# An antibody at an arginine-rich site on a GNAT acetyltransferase

An arginine sits on a loop of the target, just ahead of a helix, with several heavy-chain residues of an antibody Fv gathered around it. The target is a GNAT family acetyltransferase from Hyphomicrobiales. All structures and binding outcomes here are computed rather than measured.

Target: MLLSLPKLGAWEQKMTVSIRRAEETDTETLLPLFLEMQHHYEGAAAIDAETARPRLLAALKPQPGRAILGAFEDEALGLACLYELFPGPDMHPAWLLKELYVAASARGRRIGEALLREAARLALAEGGARLDLTTAGDNEAAQRFYARVGMTPIAKVYYRSEGAALLDLAEDRG

Starting Fv: VH: EVQLQQSGPELVKPGASVKMSCKASGYTFTYYYMNWVKQSHGKSLEWIGRIDPLDGDTFYNQKFKGKATLTVDKSSRTAHMELRSLTSADSALYFCVRSATDIGPEEFYWGQGTTVTVSS VL: DILLTQSPAILSVSPGERVSFSCRASQSVRKYLHWYQQRTNGSPRLVIKYATTLESGIPSRFSGSGSGTDFTLSINSVESEDIADYYCQQLLSEEITFGGGTKLEIK

Predicted complex (target, then binder):
Amino acid sequence: MLLSLPKLGAWEQKMTVSIRRAEETDTETLLPLFLEMQHHYEGAAAIDAETARPRLLAALKPQPGRAILGAFEDEALGLACLYELFPGPDMHPAWLLKELYVAASARGRRIGEALLREAARLALAEGGARLDLTTAGDNEAAQRFYARVGMTPIAKVYYRSEGAALLDLAEDRG
Amino acid sequence: EVQLQQSGPELVKPGASVKMSCKASGYTFTYYYMNWVKQSHGKSLEWIGRIDPLDGDTFYNQKFKGKATLTVDKSSRTAHMELRSLTSADSALYFCVRSATDIGPEEFYWGQGTTVTVSS
Amino acid sequence: DILLTQSPAILSVSPGERVSFSCRASQSVRKYLHWYQQRTNGSPRLVIKYATTLESGIPSRFSGSGSGTDFTLSINSVESEDIADYYCQQLLSEEITFGGGTKLEIK
Repeated sequence: MLLSLPKLGAWEQKMTVSIRRAEETDTETLLPLFLEMQHHYEGAAAIDAETARPRLLAALKPQPGRAILGAFEDEALGLACLYELFPGPDMHPAWLLKELYVAASARGRRIGEALLREAARLALAEGGARLDLTTAGDNEAAQRFYARVGMTPIAKVYYRSEGAALLDLAEDRG
Repeated sequence: EVQLQQSGPELVKPGASVKMSCKASGYTFTYYYMNWVKQSHGKSLEWIGRIDPLDGDTFYNQKFKGKATLTVDKSSRTAHMELRSLTSADSALYFCVRSATDIGPEEFYWGQGTTVTVSS
Repeated sequence: DILLTQSPAILSVSPGERVSFSCRASQSVRKYLHWYQQRTNGSPRLVIKYATTLESGIPSRFSGSGSGTDFTLSINSVESEDIADYYCQQLLSEEITFGGGTKLEIK
């Protein structure tokens, strides 16, 4: 029982994680984590910091029906990207959790759980009646996590049109 | 290095209660669930329940409600299970098992087990 | 309640033989099924996770197959160190259940 209070208090402050909505001023703090996430999904094809920075800055500007949550210490440890969808059930809003990512260095610290719960709180505060997400069919760990926090899988087929197919779909019939 | 050190063997009389412990080290205690599993002499495994050390929230196998009580002491990083109204059917090997709470891989780490023998 | 039924109770084989362990669930558990090995006086050790994925450090002679209700653990060339009890475990729901186990003996 000989530990000094100042030493213990400083240690605890360094371990505190802040879960909050990110703002434009968080761009540089979040940028490394977005690049990590980009690399995780795209590998060597991931864009660089100079390309990503203005896109992230634009995404952090205040906009209705859009939010980015961050888990912060000295650096960003996790992020969540949310979008409002309309209509949800009974023409209430529904919210989509598009991304939930935890830095490799910060895994196993319940940061993913904390971000998901904050996303749910944001959705409710913004008038949403439902929070939706998707995950890959072969991502068993994520599916197990979502089941543990009480989310229910639903049967929907997700369709995508992109590139030349999207251009063709958008063409006039003339 | 993750370690779950369980308390030593217990020899108890029918009708008594027993409280065993599971001391965790090598990780942050409040980041993971602590589960308890019974292994009867016939080698069957039964999940008893789990406790969230962060807030003390418990979830029990219905079969063990009223028999087992799970608690934690955060300051000593120790999980406890108390078994009440002991009968010979409670004689078994009891494991504590750490499991995931967060997004990421499921990892189960098992303690060495605590033997409980109920005899008159 | 999801019940897991393992069969047979005892498998007795010669070294080098292929052996298969069966686990059947009372309702679909999709891919949320693990296989464990427990040697005498040891704690259970994960061998196969999510029905088909080999756990790190486990020899490649072990494999898992199945989804839904019927699952199989296989050892393609049994070795003496494989003498153990083998258990399946489901993780579909928050309530976890185990099969009754299969004892592997080598003659």

Binder residues are marked HC (heavy chain) or LC (light chain) and numbered sequentially along each chain. Unmarked residues belong to the target.

The loop arginine is R110. Beside it, HC D102 hydrogen-bonds to the backbone from R110 through E113, while HC CDR-H3 and the light chain meet a second helix, spanning E140 to R148. Each variant is built on and compared with the baseline, the best design so far.

## The helix face and the R110 loop

With HC P105R + LC Y32P, the binder is predicted to bind far less avidly, and no reliable complex emerges. HC P105 in CDR-H3 only grazes A141, while LC Y32 in CDR-L1 hydrogen-bonds to Q143 and lies against R144. Proline may distort CDR-L1, or the added arginine may be repelled by this basic site; the pairing hides which.

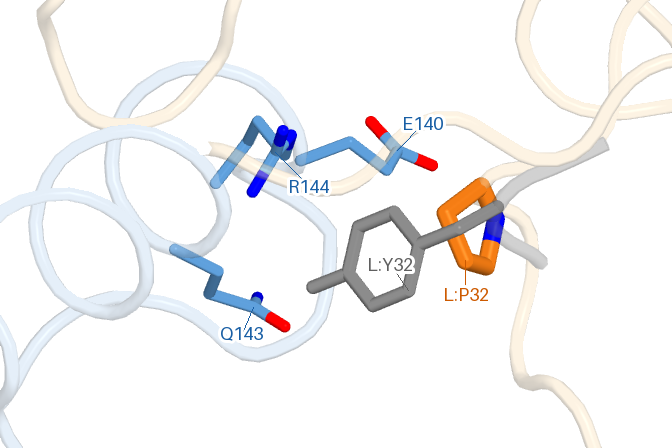
LC Y32P near E140, Q143 and R144, overlaid on the baseline pose, with the old side chain gray, the new one orange and target residues blue. Here and below, any dashes link polar atoms that lie close in one sampled model; the text goes by what most predictions agree on, which may be fewer bonds.

The binder bearing HC L54E + HC T101D falls far below the baseline in predicted binding and has no dependable pose. Both original residues, in CDR-H2 and CDR-H3 respectively, rest against R110. Acids might seem natural partners for it, but these could crowd the existing carboxylates of HC D52, HC D102 and the target's E113.

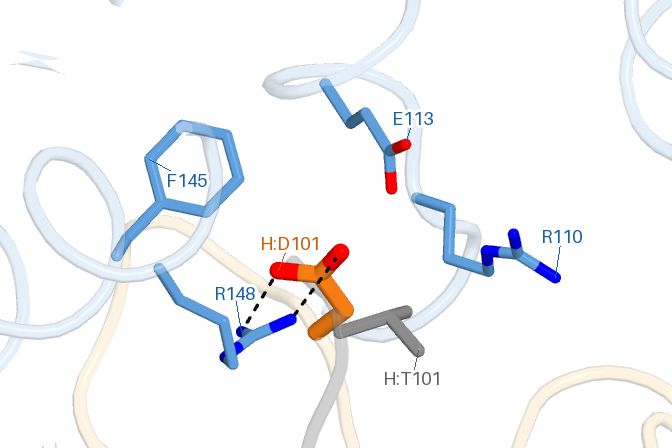
HC T101D with R110, E113, F145 and R148.

Under LC Y32L, modelled binding is better, and this becomes the baseline. Leucine gives up the hydrogen bond to Q143 but nestles against E140, Q143 and R144. Elsewhere, the LC S93 backbone gains a hydrogen bond to R144, HC Y33 reaches R148 and LC Y50 reaches A141, although LC K31 stops packing against E140. Long polar side chains have nonpolar stems, and a compact leucine probably fits these better than a ring does.

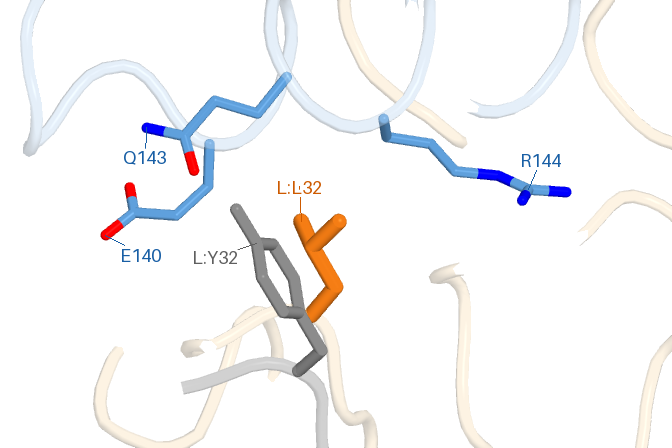
LC Y32L with E140, Q143 and R144.

## The light chain around R144 and P153

LC L91G is strongly unfavorable for predicted binding. This CDR-L3 leucine leans on R144 and hydrogen-bonds to it through the backbone; with glycine, the model finds no convincing pose. Glycine keeps those backbone atoms, so the likely loss is side-chain packing or the loop shape that positions them.

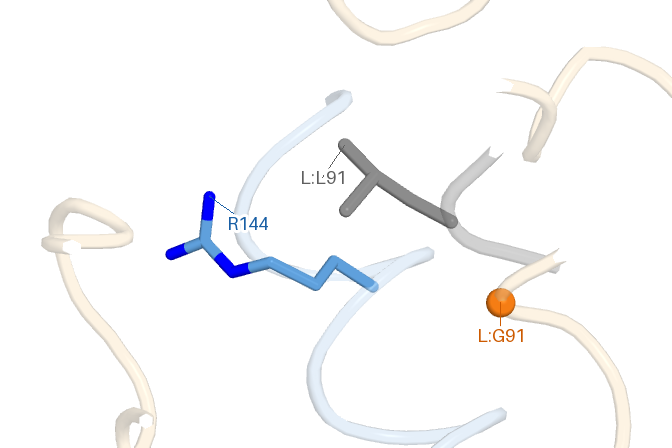
LC L91G with R144.

Put simply, LC R30I + LC L92M is expected to make the binder stick more tightly, and both are carried forward. In CDR-L1, isoleucine preserves the contact that LC R30 makes with P153 in this baseline. In CDR-L3, LC L92 only brushes A147, whereas methionine reaches P153. LC Y50 loses its A141 contact. Nonpolar cover for the proline ring and less positive charge could both help, but neither substitution is tested alone.

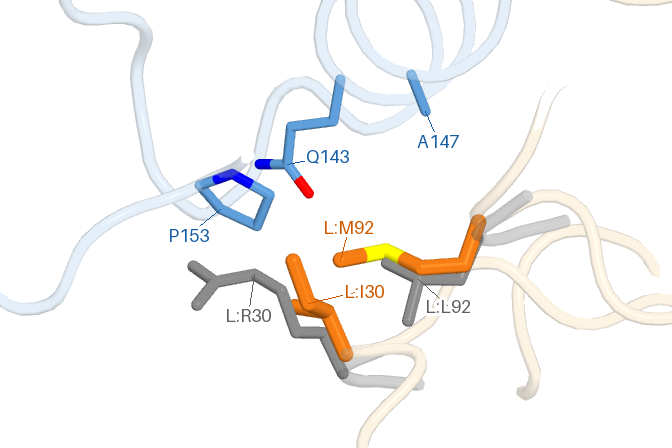
LC R30I + LC L92M with Q143, A147 and P153.

## Charged contacts and their neighbors

For predicted binding, HC D52Q is very harmful, leaving no credible pose. The CDR-H2 aspartate forms a salt bridge with R110, though it also lies near the like-charged E113. Glutamine is neutral and longer, so the result suggests that a short acid's fit to R110 outweighs that repulsion.

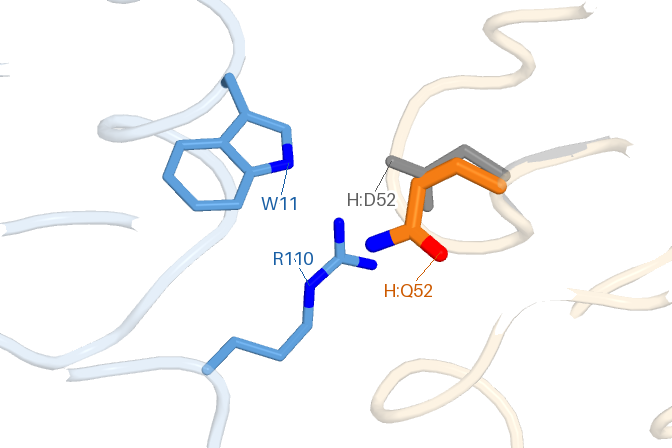
HC D52Q near W11 and R110, overlaid on the baseline pose.

With HC P105L + LC Y50F, the binder may well bind less avidly, the model predicts. HC L105 reaches G108, in place of proline's faint contact with A141. In CDR-L2, phenylalanine keeps the tyrosine's contact with E140 and adds A141 and R144. However, HC E106 loses its packing and salt bridge with R144, and HC L54 loses a contact with K14. The new packing apparently fails to repay these losses.

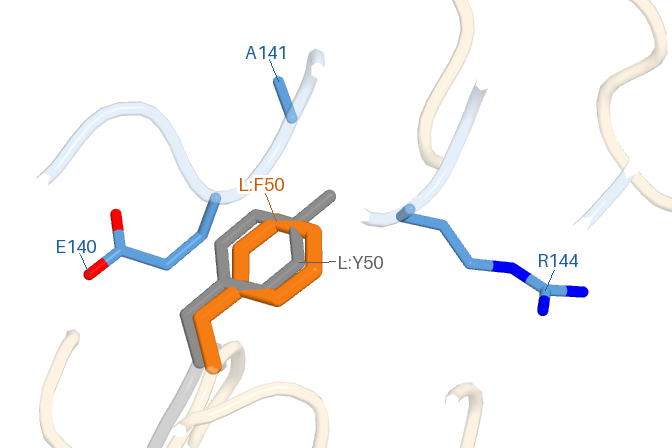
LC Y50F with E140, A141 and R144.

The binder bearing HC D52Q + HC A100D greatly underperforms the baseline in the prediction, with no trustworthy pose. The baseline has the HC D52 salt bridge to R110 and a backbone hydrogen bond from HC A100, in CDR-H3, to R148. HC D52Q is already damaging alone, so we learn only that the new aspartate does not rescue it.

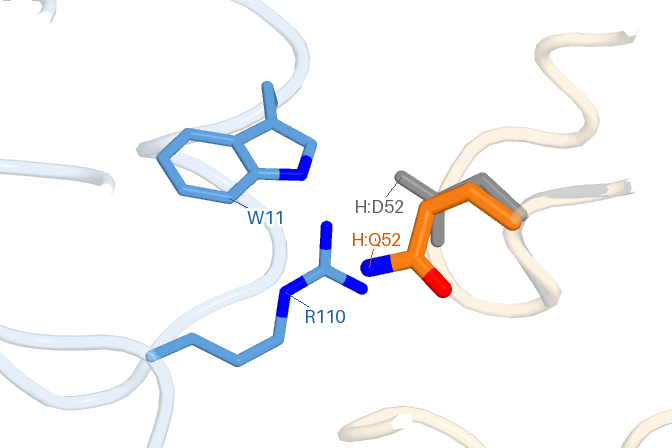
HC D52Q near W11 and R110, overlaid on the baseline pose.

Under HC E106L, computed binding is much worse and the placement of the Fv becomes uncertain. This CDR-H3 glutamate lies along R144 and forms salt bridges with both R144 and R148, a helical turn apart. Leucine could offer packing but cannot balance their charge, which probably explains the drop.

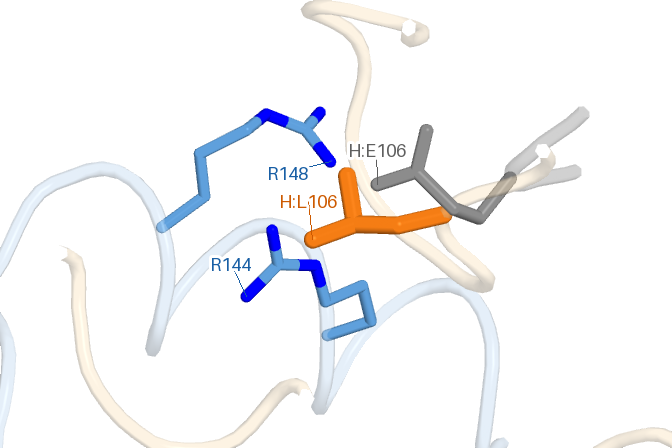
HC E106L near R144 and R148, overlaid on the baseline pose.

HC D52E + LC K31H is highly unfavorable for modelled binding and yields no settled complex. The originals form salt bridges with R110 and E140, respectively. Glutamate keeps the charge but lengthens the reach, while histidine is shorter than lysine and mostly neutral. Either could spoil a pairing.

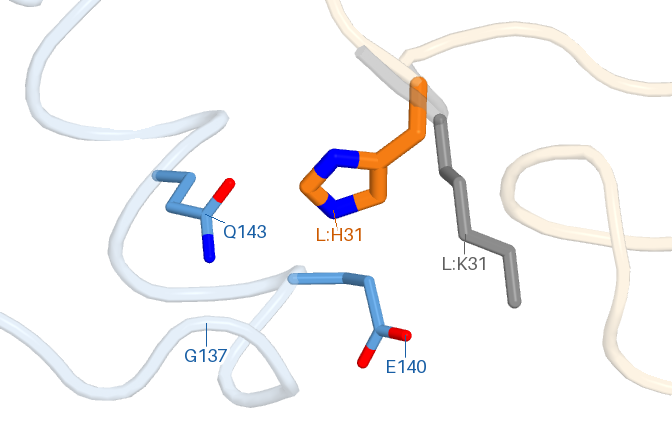
LC K31H with G137, E140 and Q143.

## Beside R148 and along the rim

Put simply, HC A100E + LC E95P loosens predicted binding. HC E100 keeps the backbone hydrogen bond to R148 and adds packing, but no salt bridge. LC position 95, in CDR-L3, has no persistent target contact as either residue. LC I30 gains Q143, while LC L32 loses E140 and LC S93 loses its hydrogen bond to R144. Either substitution might have shifted the light chain's seating.

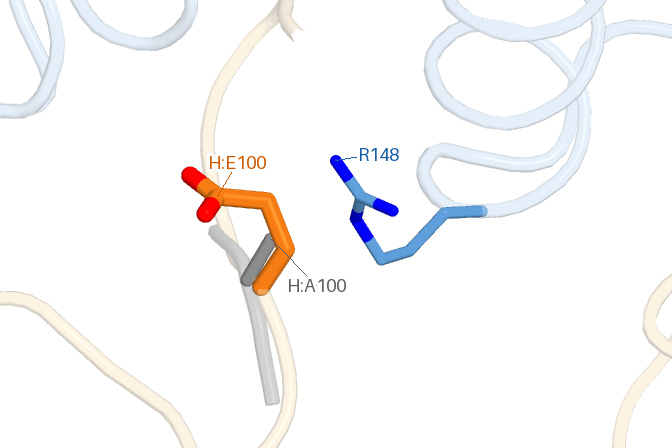
HC A100E with R148.

For predicted binding, HC A100E + LC L32F is severely detrimental. The glutamate contacts R148 as in the previous variant. Phenylalanine retains Q143 and R144 but not E140. LC K31 picks up packing with E140 and a hydrogen bond to the G137 backbone, while HC L54 slips away from W11 and K14. A ring at LC position 32 may again fit poorly, though HC A100E could share the blame.

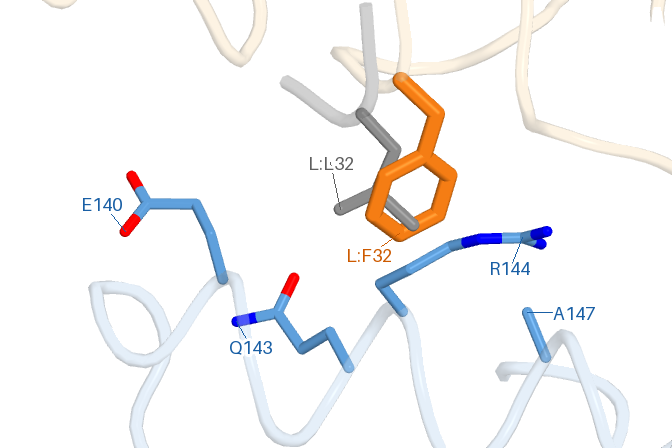
LC L32F with E140, Q143, R144 and A147.

With HC Y32F, the binder is expected to bind about as before, and the baseline stays. This CDR-H1 tyrosine only skims G108, and phenylalanine makes no lasting contact. The hydroxyl seems to contribute little.

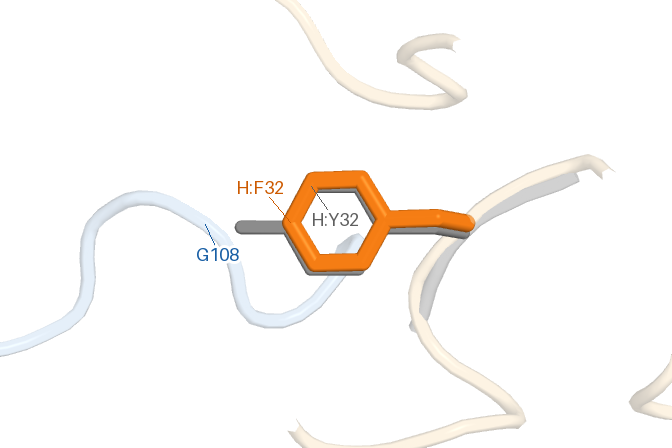
HC Y32F with G108.

The binder bearing HC G104R is predicted to fare far worse than the baseline, without a well-defined pose. The glycine makes only a glancing contact with A141, so lost contacts hardly explain this. CDR-H3 may need glycine's small size or backbone freedom, and arginine adds positive charge near a basic surface.

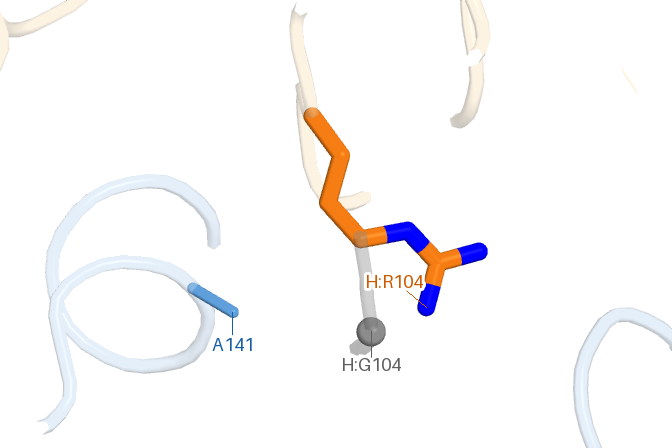
HC G104R near A141, overlaid on the baseline pose.

## CDR-H2 beside E113

Under HC L54R + LC I96L, predicted binding is better, and both are kept. In this baseline, HC L54 touches W11, K14 and R110, with a backbone hydrogen bond to K14. Arginine gives up W11 and K14, stays against R110 despite their like charges, and forms a salt bridge with E113. An unfavorable approach between HC K74 and K14 also disappears. LC position 96, in CDR-L3, just grazes R144 either way. The new salt bridge is a plausible cause, consistent with the poor result for the variant containing HC L54E, but it is not isolated.

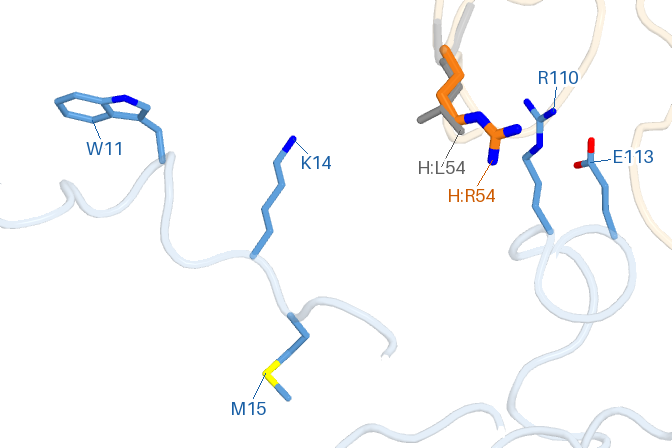
HC L54R with W11, K14, M15, R110 and E113.

## What the target asks of a binder

The best design carries HC L54R + LC R30I + LC Y32L + LC L92M + LC I96L. It has a confidently modelled interface and is predicted to bind far better than the start.

Final Fv: VH: EVQLQQSGPELVKPGASVKMSCKASGYTFTYYYMNWVKQSHGKSLEWIGRIDPRDGDTFYNQKFKGKATLTVDKSSRTAHMELRSLTSADSALYFCVRSATDIGPEEFYWGQGTTVTVSS VL: DILLTQSPAILSVSPGERVSFSCRASQSVIKLLHWYQQRTNGSPRLVIKYATTLESGIPSRFSGSGSGTDFTLSINSVESEDIADYYCQQLMSEELTFGGGTKLEIK

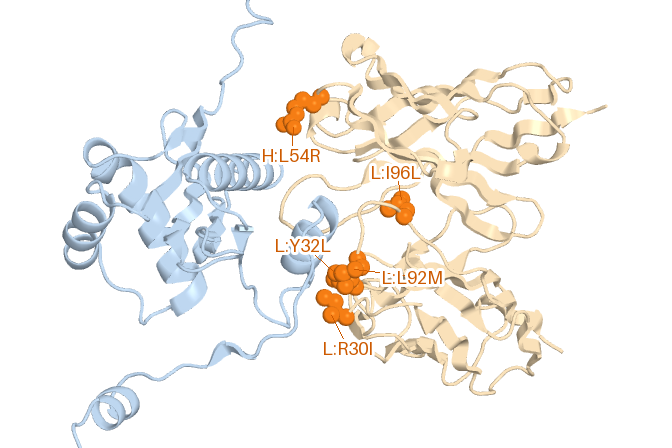
The final complex, with the target pale blue, the binder pale orange and side chains that differ from the start as orange spheres.

The predictions favor well-placed acids against the target's arginines: HC D52 for R110, and HC E106 for R144 and R148. HC D102 against the R110–E113 backbone and HC I103 against A142 and F145 also sit at the heart of the interface, though neither is varied.

On the light chain, they favor aliphatic packing: LC L32 against E140, Q143 and R144, and LC L91 against R144. With less certainty, they favor LC I30 and LC M92 toward P153, and HC R54 facing E113.

They disfavor neutralizing HC D52 or HC E106, stripping the side chain from LC L91, and putting arginine at HC G104. Variants adding acids at HC positions 54, 100 or 101, or replacing HC P105, also fare worse, though always alongside another substitution. Even on this arginine-rich surface, negative charge appears to help only where it is properly positioned.